Interviewer: Which surface of the target does this nanobody cover? The target is the bacterial epoxyqueuosine reductase QueH, and these are the starting sequences.

Target: MSRLLLHLCCGPCATYPVPHLRGLGYDVTGLWFNPNVQPEAEHAQRQASARRYAELAGLPLIVLPYETERFLAATAGHEERPERCRRCYRLRLEETARVARREGFDIFSTTLLISPYQDLLALRDIGQEAAERHGVQYYGHSMRRGYSQRGPLARQYGLYLQQYCGCAHSRAEREAQLLQSHNPRPAQRAAETLCEQSFPSREASRPDSMGDEGRRR

Starting nanobody: QVQLQESGGGLVQAGGSLRLSCAASGRDFSDYNMGWFRKAPGKEREFVAAIESDGGITYYADSVKGRFAFSRDNAKNTVYLQMNSLKPEDTAVYYCVATYLVFNPRGWNPRGAYWGQGTQVTVSS

Structure prediction before any mutation:
């Protein structure tokens, strides 16, 4: 059975990919490495959610140090989308590939591939580059078809549902987006809350439920 | 890779104390979660204690909780298991383990772990 190391961007985002990859015959281990999540208290809350999911799903989990300074260094001078987010992907996918090689995994992937709001082509290219550099394989196929299950599964497991992608820039962009909304009926779209701070789109947080779905999957 | 050497085992009377040490050599000791397992004759290897790489979180099997204390010294690449109020049931070979996997209360099977050679602890009644 091929050993797969799965980078977890959050607990809810793992709820579909883990059973999906297991169904494909992979022996899945999770990796927590998210130096991008700011502030530290938010990082701690998301990590606790990922640990909780791993306990409930019987998912072996590796937790690396927070090391947010590595994110700051990687994005210094490139604080705007899309380059900020590409550097963020590279930081996390390179580390995942390096750990996968060091610990004898055959292949790695990321739960970022579930999101309709992440740059799927960048995730494929950056992950493949990391795989080649470190001598491991990369599962870079979209898992977006499972996105609609994320919220219900997160609620079933009692997992924390985040209000922004992760970094302080994405939080500021989310806040600015909400202030600039001129939609006369914003309440009609509140139930479609998604992690939209990395890709500009309309979304508002849902009370303990999924609902970031916007325009398409 | 990491190599592990246990010490501090021996013969002790019930109610007594021992301190086990596990010295690590190799790279990246401060990145490993450390654990102790024990194997008694006729029994399967069982979890005793775990300590996360930053020393902030420790876990104990119910059978040793309150009697054993697990600590680490990253500057010396060493972990310690202080065993107090020892019982004959604690008699076993004690193995140190190093792994990147965090403890899971539903079952901790540290896959790909590095194991020491073990140290005998014998508790006489």
């Amino acid at each position: 059975m091929s050993r797969l190391l799965l980078h977890l961007c959050c607990g809810p985002c793992a709820t579909y990919p883990v059973p999906h990859l297991r169904g494909l015959g992979y022996d899945v281990t999770g990796l927590w490495f998210n130096p991008n999540v700011q502030p530290e208290a938010e990082h701690a809350q998301r990590q606790a959610s990922a640990r909780r999911y791993a306990e409930l799903a019987g998912l072996p989990l590796i937790v690396l140090p927070y090391e947010t300074e590595r994110f700051l260094a990687a994005t210094a001078g490139h604080e705007e989308r899309p380059e900020r987010c590409r550097r963020c992907y590279r930081l996390r996918l390179e580390e995942t590939a390096r750990v996968a090689r060091r610990e004898g995994f055959d292949i790695f992937s990321t739960t970022l591939l579930i999101s309709p709001y992440q740059d799927l082509l960048a995730l494929r290219d950056i992950g493949q580059e990391a795989a080649e550099r470190h001598g491991v394989q990369y599962y870079g196929h979209s898992m977006r078809r499972g996105y609609s299950q994320r919220g219900p599964l997160a609620r079933q497991y009692g997992l924390y549902l985040q209000q922004y992608c992760g970094c302080a820039h994405s939080r500021a962009e989310r806040e600015a987006q909400l202030l600039q909304s001129h939609n006369p009926r914003p309440a009609q779209r509140a139930a479609e809350t998604l992690c939209e701070q990395s890709f500009p789109s309309r979304e508002a947080s849902r009370p303990d439920s999924m609902g970031d779905e916007g325009r398409r999957r | 890779q990491v190599q592990l050497q246990e010490s501090g085992g021996g013969l002790v009377q019930a109610g007594g104390s021992l301190r086990l040490s596990c010295a690590a050599s190799g790279r990246d000791f401060s990145d490993y979660n450390m654990g102790w397992f024990r194997k008694a004759p006729g029994k399967e290897r069982e979890f005793v204690a775990a300590i996360e790489s930053d020393g902030g979180i420790t876990y104990y099997a119910d059978s040793v909780k309150g009697r054993f204390a697990f600590s680490r010294d990253n500057a010396k690449n060493t972990v310690y298991l202080q065993m107090n109020s020892l019982k004959p049931e604690d008699t076993a070979v004690y193995y140190c383990v190093a792994t990147y996997l965090v403890f899971n209360p539903r079952g901790w099977n540290p896959r790909g772990a590095y194991w020491g050679q073990g140290t005998q602890v014998t508790v006489s009644s």

Designer: It covers a strand, the adjoining loops and parts of the nearby helices. All the structures and outcomes here come from computer models evaluated at the interface, with nothing measured. Numbering runs sequentially along each chain, without an antibody scheme.

In the binder's CDR3 loop, Val102 makes a backbone-to-backbone hydrogen bond with Leu61 of the target strand, while Tyr100 and Leu101 rest on target Ile62 and Pro60, respectively. Salt bridges join binder Glu52 to target Arg51 and binder Arg111 to target Asp27. Each mutant is compared with the template, meaning the best design so far.

Interviewer: What happens with Asp28→Thr and Asp31→Arg in CDR1?

Designer: Predicted binding is stronger, and both substitutions enter the template. Neither aspartate has a steady target contact, nor does Thr28. Arg31 sits near target Arg98 and Arg102, where like charges should repel, so the contacts don't explain the gain.

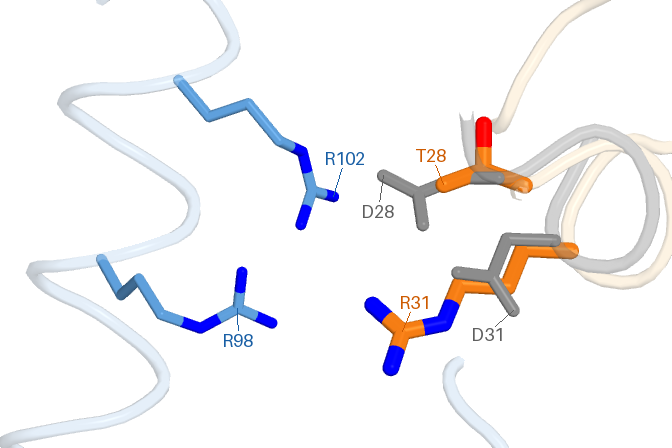
Asp31→Arg and Asp28→Thr with target Arg98 and Arg102, showing old side chains in gray, new ones in orange and target residues in blue. Each close-up shows one of several predicted models, with close polar atoms joined by dashes; some don't hold up in repeat predictions, and the text doesn't count them.

Interviewer: And Glu52→Pro with Tyr59→Arg, in CDR2?

Designer: The calculation strongly disfavors the pair and cannot place the binder reliably. Proline removes the salt bridge to target Arg51 and restricts the backbone, while Arg59 puts a positive charge where tyrosine grazed that same arginine. Either could be responsible.

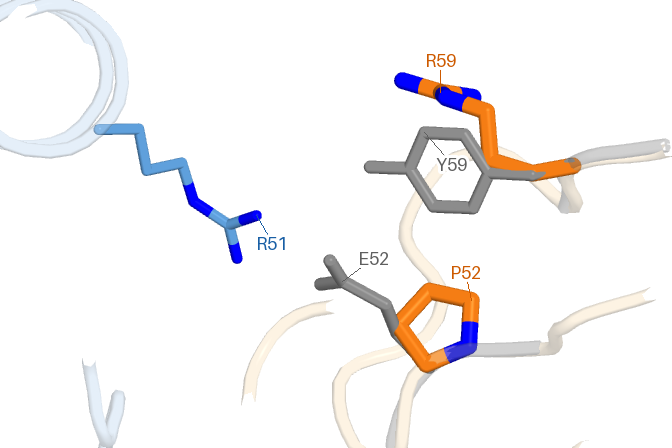
Glu52→Pro and Tyr59→Arg, laid onto the template's pose, with target Arg51.

Interviewer: What about Tyr100→Leu in CDR3?

Designer: It is expected to enhance affinity, and it is carried forward. Tyrosine lies against target Ile62, Arg102 and Glu103, and leucine keeps Ile62 and Glu103. Contacts from binder Leu101 to target Leu61 and binder Asn104 to target Glu55 also disappear. An aliphatic side chain may simply fit between strand and helix more comfortably than a ring.

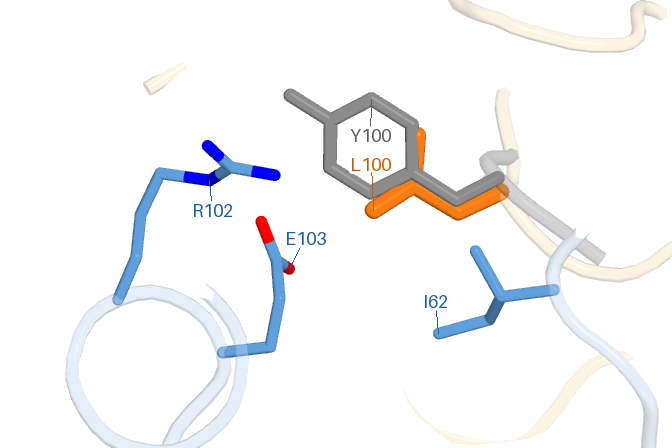
Tyr100→Leu with target Ile62, Arg102 and Glu103.

Interviewer: How do Tyr32→Gly, Arg106→Tyr and Arg111→Lys fare together?

Designer: The modelled interaction gets weaker, so the template stands. In CDR3, Arg106 had rested against target Leu56 and hydrogen-bonded to its backbone, and Arg111 had paired with target Asp27. In CDR1, Tyr32 had brushed target Glu103. None of the replacements holds a steady contact, even though lysine keeps the charge, and the blame cannot be divided among them.

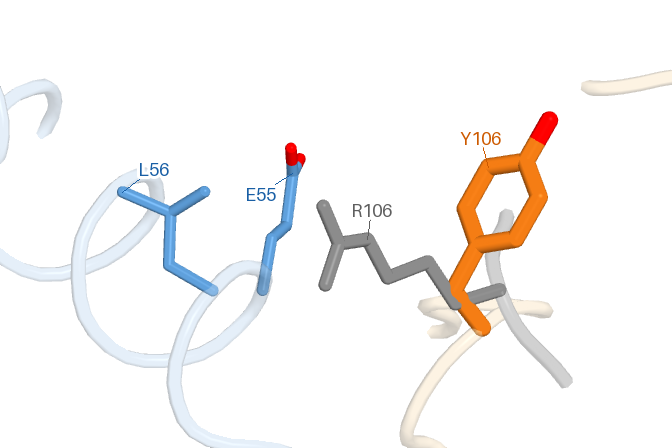
Arg106→Tyr with target Glu55 and Leu56.

Interviewer: Suppose CDR3 takes Leu100→Arg, Pro105→Asn and Arg111→His.

Designer: That combination is computed to be unfavorable. Arg100 keeps leucine's partners and adds a salt bridge to target Glu103, while Asn105 skims target Glu55 as proline did. His111, however, loses the bridge to target Asp27. That loss may outweigh the new pairing, or a charge may sit poorly beside target Ile62.

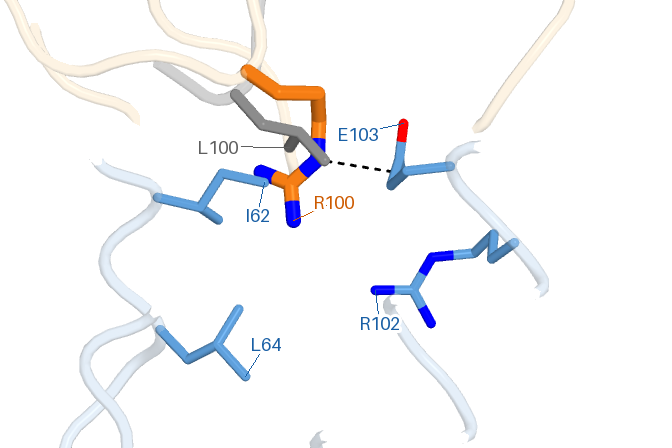
Leu100→Arg with target Ile62, Leu64, Arg102 and Glu103.

Interviewer: What comes of Leu101→Trp with Arg106→Tyr?

Designer: Predicted binding is much weaker, with no dependable bound arrangement. Binder Leu101 normally lies on target Pro60, just before the strand, and tryptophan may be too bulky there. The mutant also removes the arginine that bonds to target Leu56, so the cause is uncertain.

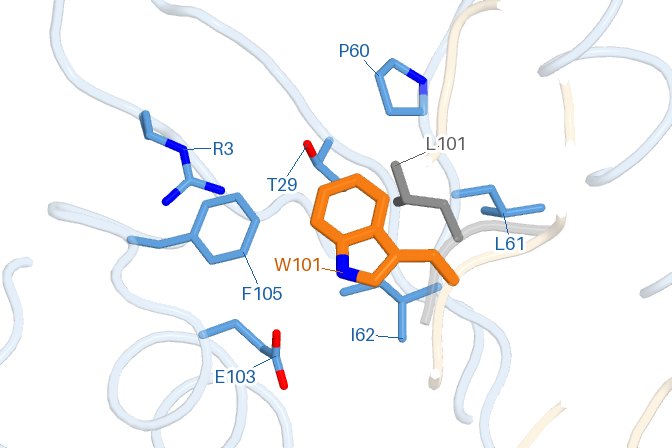
Leu101→Trp with target residues including Arg3, Thr29, Pro60 and Ile62.

Interviewer: And Leu101→His alone?

Designer: This one is expected to reduce affinity. Histidine keeps target Pro60 and adds Ile62, but the binder shifts, bringing its Arg31 into a salt bridge with target Glu95 and close to target Arg70. The ring may be accommodated only at some cost to the overall fit, so added contacts need not mean improvement.

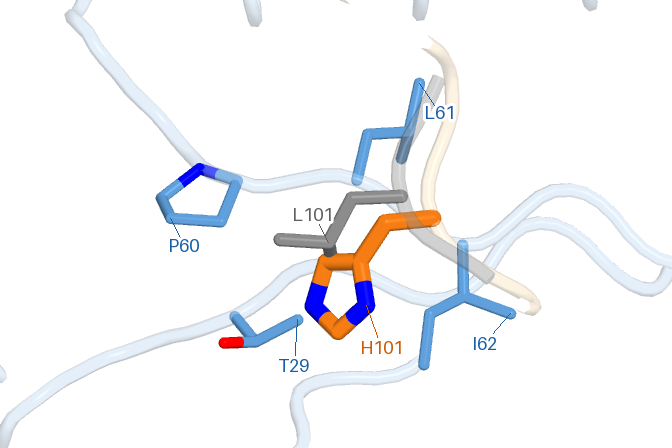
Leu101→His with target Thr29, Pro60, Leu61 and Ile62.

Interviewer: How about Arg31→Ser, Leu101→Tyr and Val102→Leu?

Designer: The calculation disfavors them as a group. Tyr101 keeps target Pro60, adds Thr29 and Ile62, and hydrogen-bonds to Arg3. Leu102 retains valine's hold on the strand and reaches target Arg51. Ser31 lightly meets target Pro65, whereas Arg31 has no steady partner in this template. These gains don't explain the result, though a ring at 101 is again a suspect.

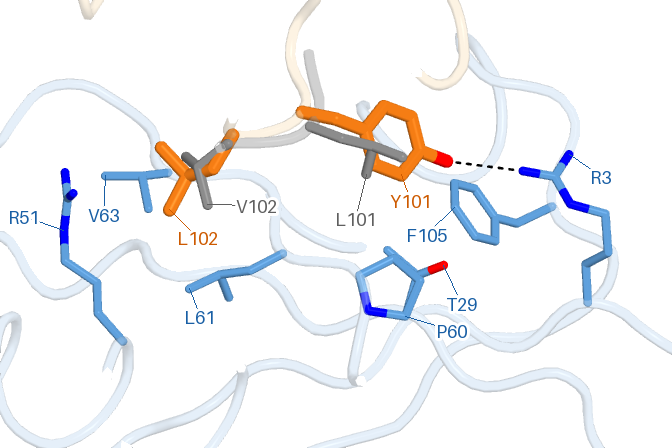
Leu101→Tyr and Val102→Leu with target residues including Arg3, Thr29, Arg51, Pro60 and Val63.

Interviewer: What does Glu52→Leu do by itself?

Designer: The modelled interaction gets far weaker, and the binder's position becomes uncertain. Leucine is roughly glutamate's size but cannot form the salt bridge with Arg51 on the target helix. As nothing else changes, this suggests that the charge pair anchors the binder, which also fits the proline mutant.

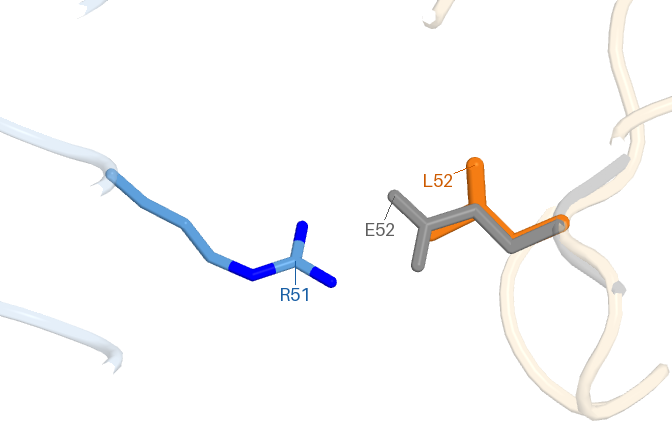
Glu52→Leu, laid onto the template's pose, with target Arg51.

Interviewer: And Arg31→Ser on its own?

Designer: Predicted binding is about the same, and the template keeps arginine. Neither side chain has a steady target contact here. Serine therefore seems an unlikely cause of the setback when it accompanies Tyr101 and Leu102.

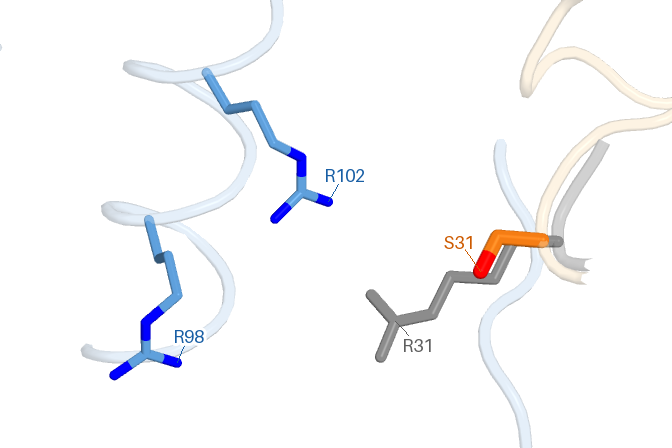
Arg31→Ser with target Arg98 and Arg102.

Interviewer: What is the effect of Leu101→Glu?

Designer: Expected affinity is essentially unchanged, so leucine stays. Glutamate still lies against target Pro60, presumably through its methylene groups. Elsewhere, binder Arg27 gains a salt bridge to target Glu103 but also meets the like-charged Arg102. Given the histidine result, shape may matter more than hydrophobicity at 101.

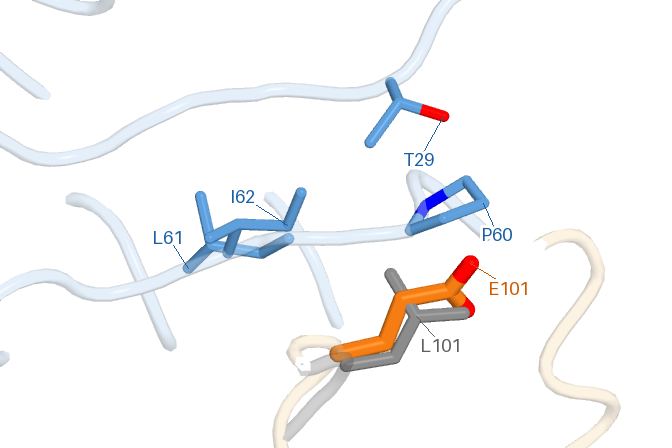
Leu101→Glu with target Thr29, Pro60, Leu61 and Ile62.

Interviewer: Where do Tyr32→Arg and Leu100→Phe lead?

Designer: They are computed to be highly unfavorable. Arg32 loses tyrosine's slight contact with target Glu103, and Phe100 meets target Ile62 and Glu103 just as leucine does. So small a change in contacts doesn't account for so large a drop. A poorer fit for rings at 100 is plausible, but Arg32 may contribute.

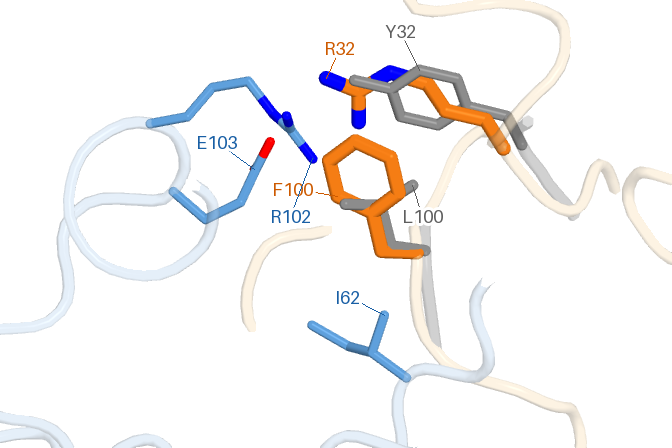
Leu100→Phe and Tyr32→Arg with target Ile62, Arg102 and Glu103.

Interviewer: What about Leu100→Tyr with Arg106→Gly?

Designer: The pair is expected to reduce affinity sharply, and no trustworthy pose emerges. Tyrosine reverses the earlier gain beside target Ile62. Glycine removes the side chain that bonds to target Leu56 and may loosen CDR3. Since the starting design docks with Tyr100, that reversal is probably not the whole cause.

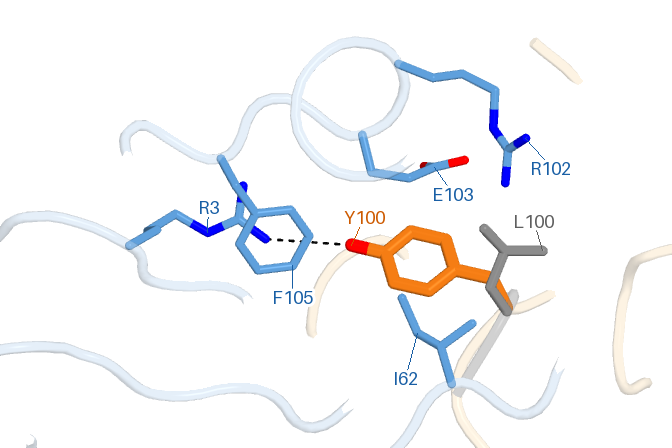
Leu100→Tyr with target residues including Ile62, Arg102 and Glu103.

Interviewer: How does the mutant with Glu52→Pro, Leu101→Phe and Asn104→Arg do?

Designer: Its predicted binding is far weaker, without a convincing placement on the target. It gives up the glutamate that pairs with target Arg51, puts a ring where leucine met target Pro60, and adds a long cation where asparagine skimmed target Ala54, Glu55 and Gly58. Losing Glu52 could be enough, so this says little about the other two.

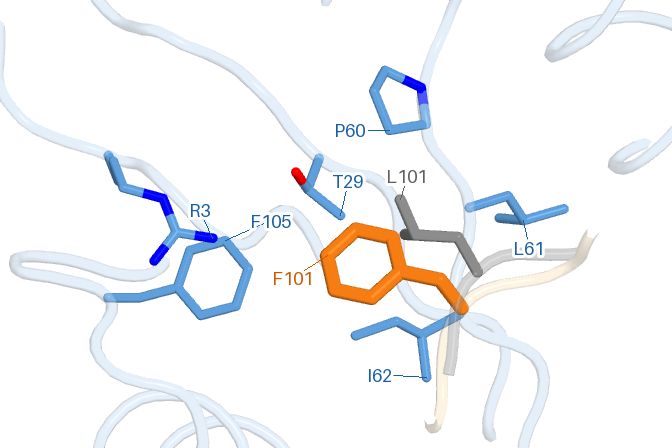
Leu101→Phe with target residues including Arg3, Thr29, Pro60 and Ile62.

Interviewer: And Arg31→Asp, Val102→Phe and Pro105→Lys?

Designer: These are heavily disfavored by the calculation, which again leaves the pose unresolved. In the template, Arg31 has no steady partner and Pro105 only grazes target Glu55, but Val102 sits against target Leu61 and Val63. Phenylalanine might crowd that strand and disrupt the backbone hydrogen bond, although its effect is not isolated.

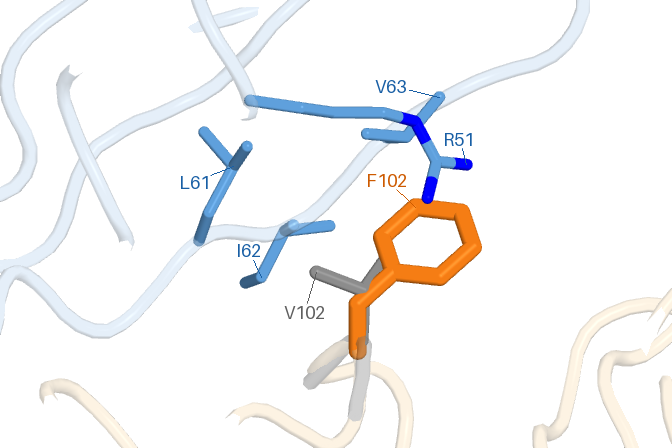
Val102→Phe, laid onto the template's pose, with target Arg51, Leu61, Ile62 and Val63.

Interviewer: What happens with Ser53→Phe, Leu100→Met and Val102→Leu?

Designer: The modelled interaction gets stronger, and all three join the template. In CDR2, Ser53 had no steady contact, whereas Phe53 covers target Val63, Leu64 and Pro65. Met100 keeps target Ile62 and Glu103 and extends to Val99. Leu102 preserves the strand contacts and backbone bond while adding target Arg51. Binder Arg31 now meets target Leu64 and pairs with Glu95, though near Arg70. Broader hydrophobic coverage is a likely reason, but no single substitution can take the credit.

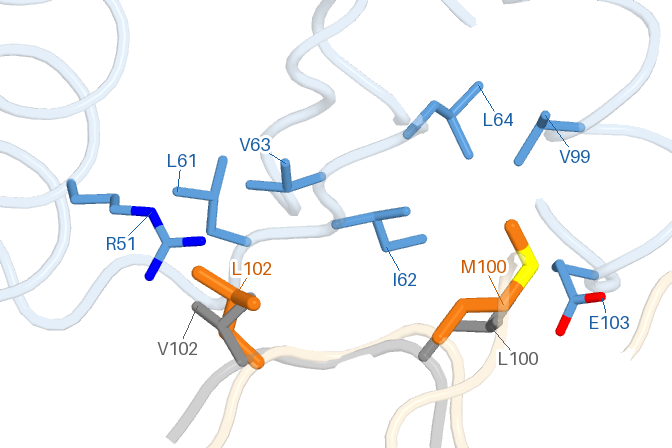
Leu100→Met and Val102→Leu with target residues including Arg51, Leu61, Ile62, Val63, Val99 and Glu103.

Interviewer: Which design comes out best overall?

Designer: That one, which carries Asp28→Thr, Asp31→Arg, Ser53→Phe, Tyr100→Met and Val102→Leu relative to the start. Its predicted binding is much stronger than the starting nanobody's, and its interface is modelled with confidence.

Final nanobody: QVQLQESGGGLVQAGGSLRLSCAASGRTFSRYNMGWFRKAPGKEREFVAAIEFDGGITYYADSVKGRFAFSRDNAKNTVYLQMNSLKPEDTAVYYCVATMLLFNPRGWNPRGAYWGQGTQVTVSS

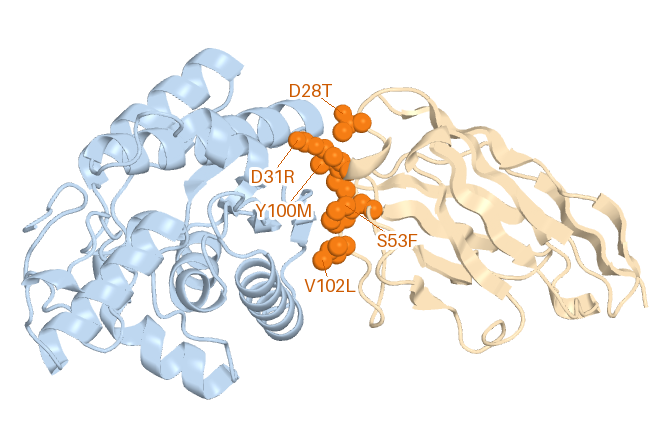
The whole final complex, with the target pale blue, the binder pale orange and side chains that differ from the start as orange spheres.

Interviewer: So what does this target want from a binder?

Designer: The predictions favor hydrophobic coverage from target Pro60 to Pro65, flanked by salt bridges. At binder position 100 they prefer leucine or methionine, and at 102 valine or leucine, with the backbone bond to target Leu61 intact. Position 101 accepts leucine or glutamate. Phenylalanine at 53 extends the coverage, at least alongside Met100 and Leu102.

Among the binder's charges, Glu52 facing target Arg51 has the clearest support. Arg111 facing target Asp27 also looks worth keeping, as do Arg106 and Tyr32, though these change only in combinations and Arg106 is not among the final design's main contacts.

The calculations disfavor losing Glu52 and introducing rings at 100 or 101, and possibly at 102. Along this strand, they appear to reward a side chain that fits over one that merely touches more of the target.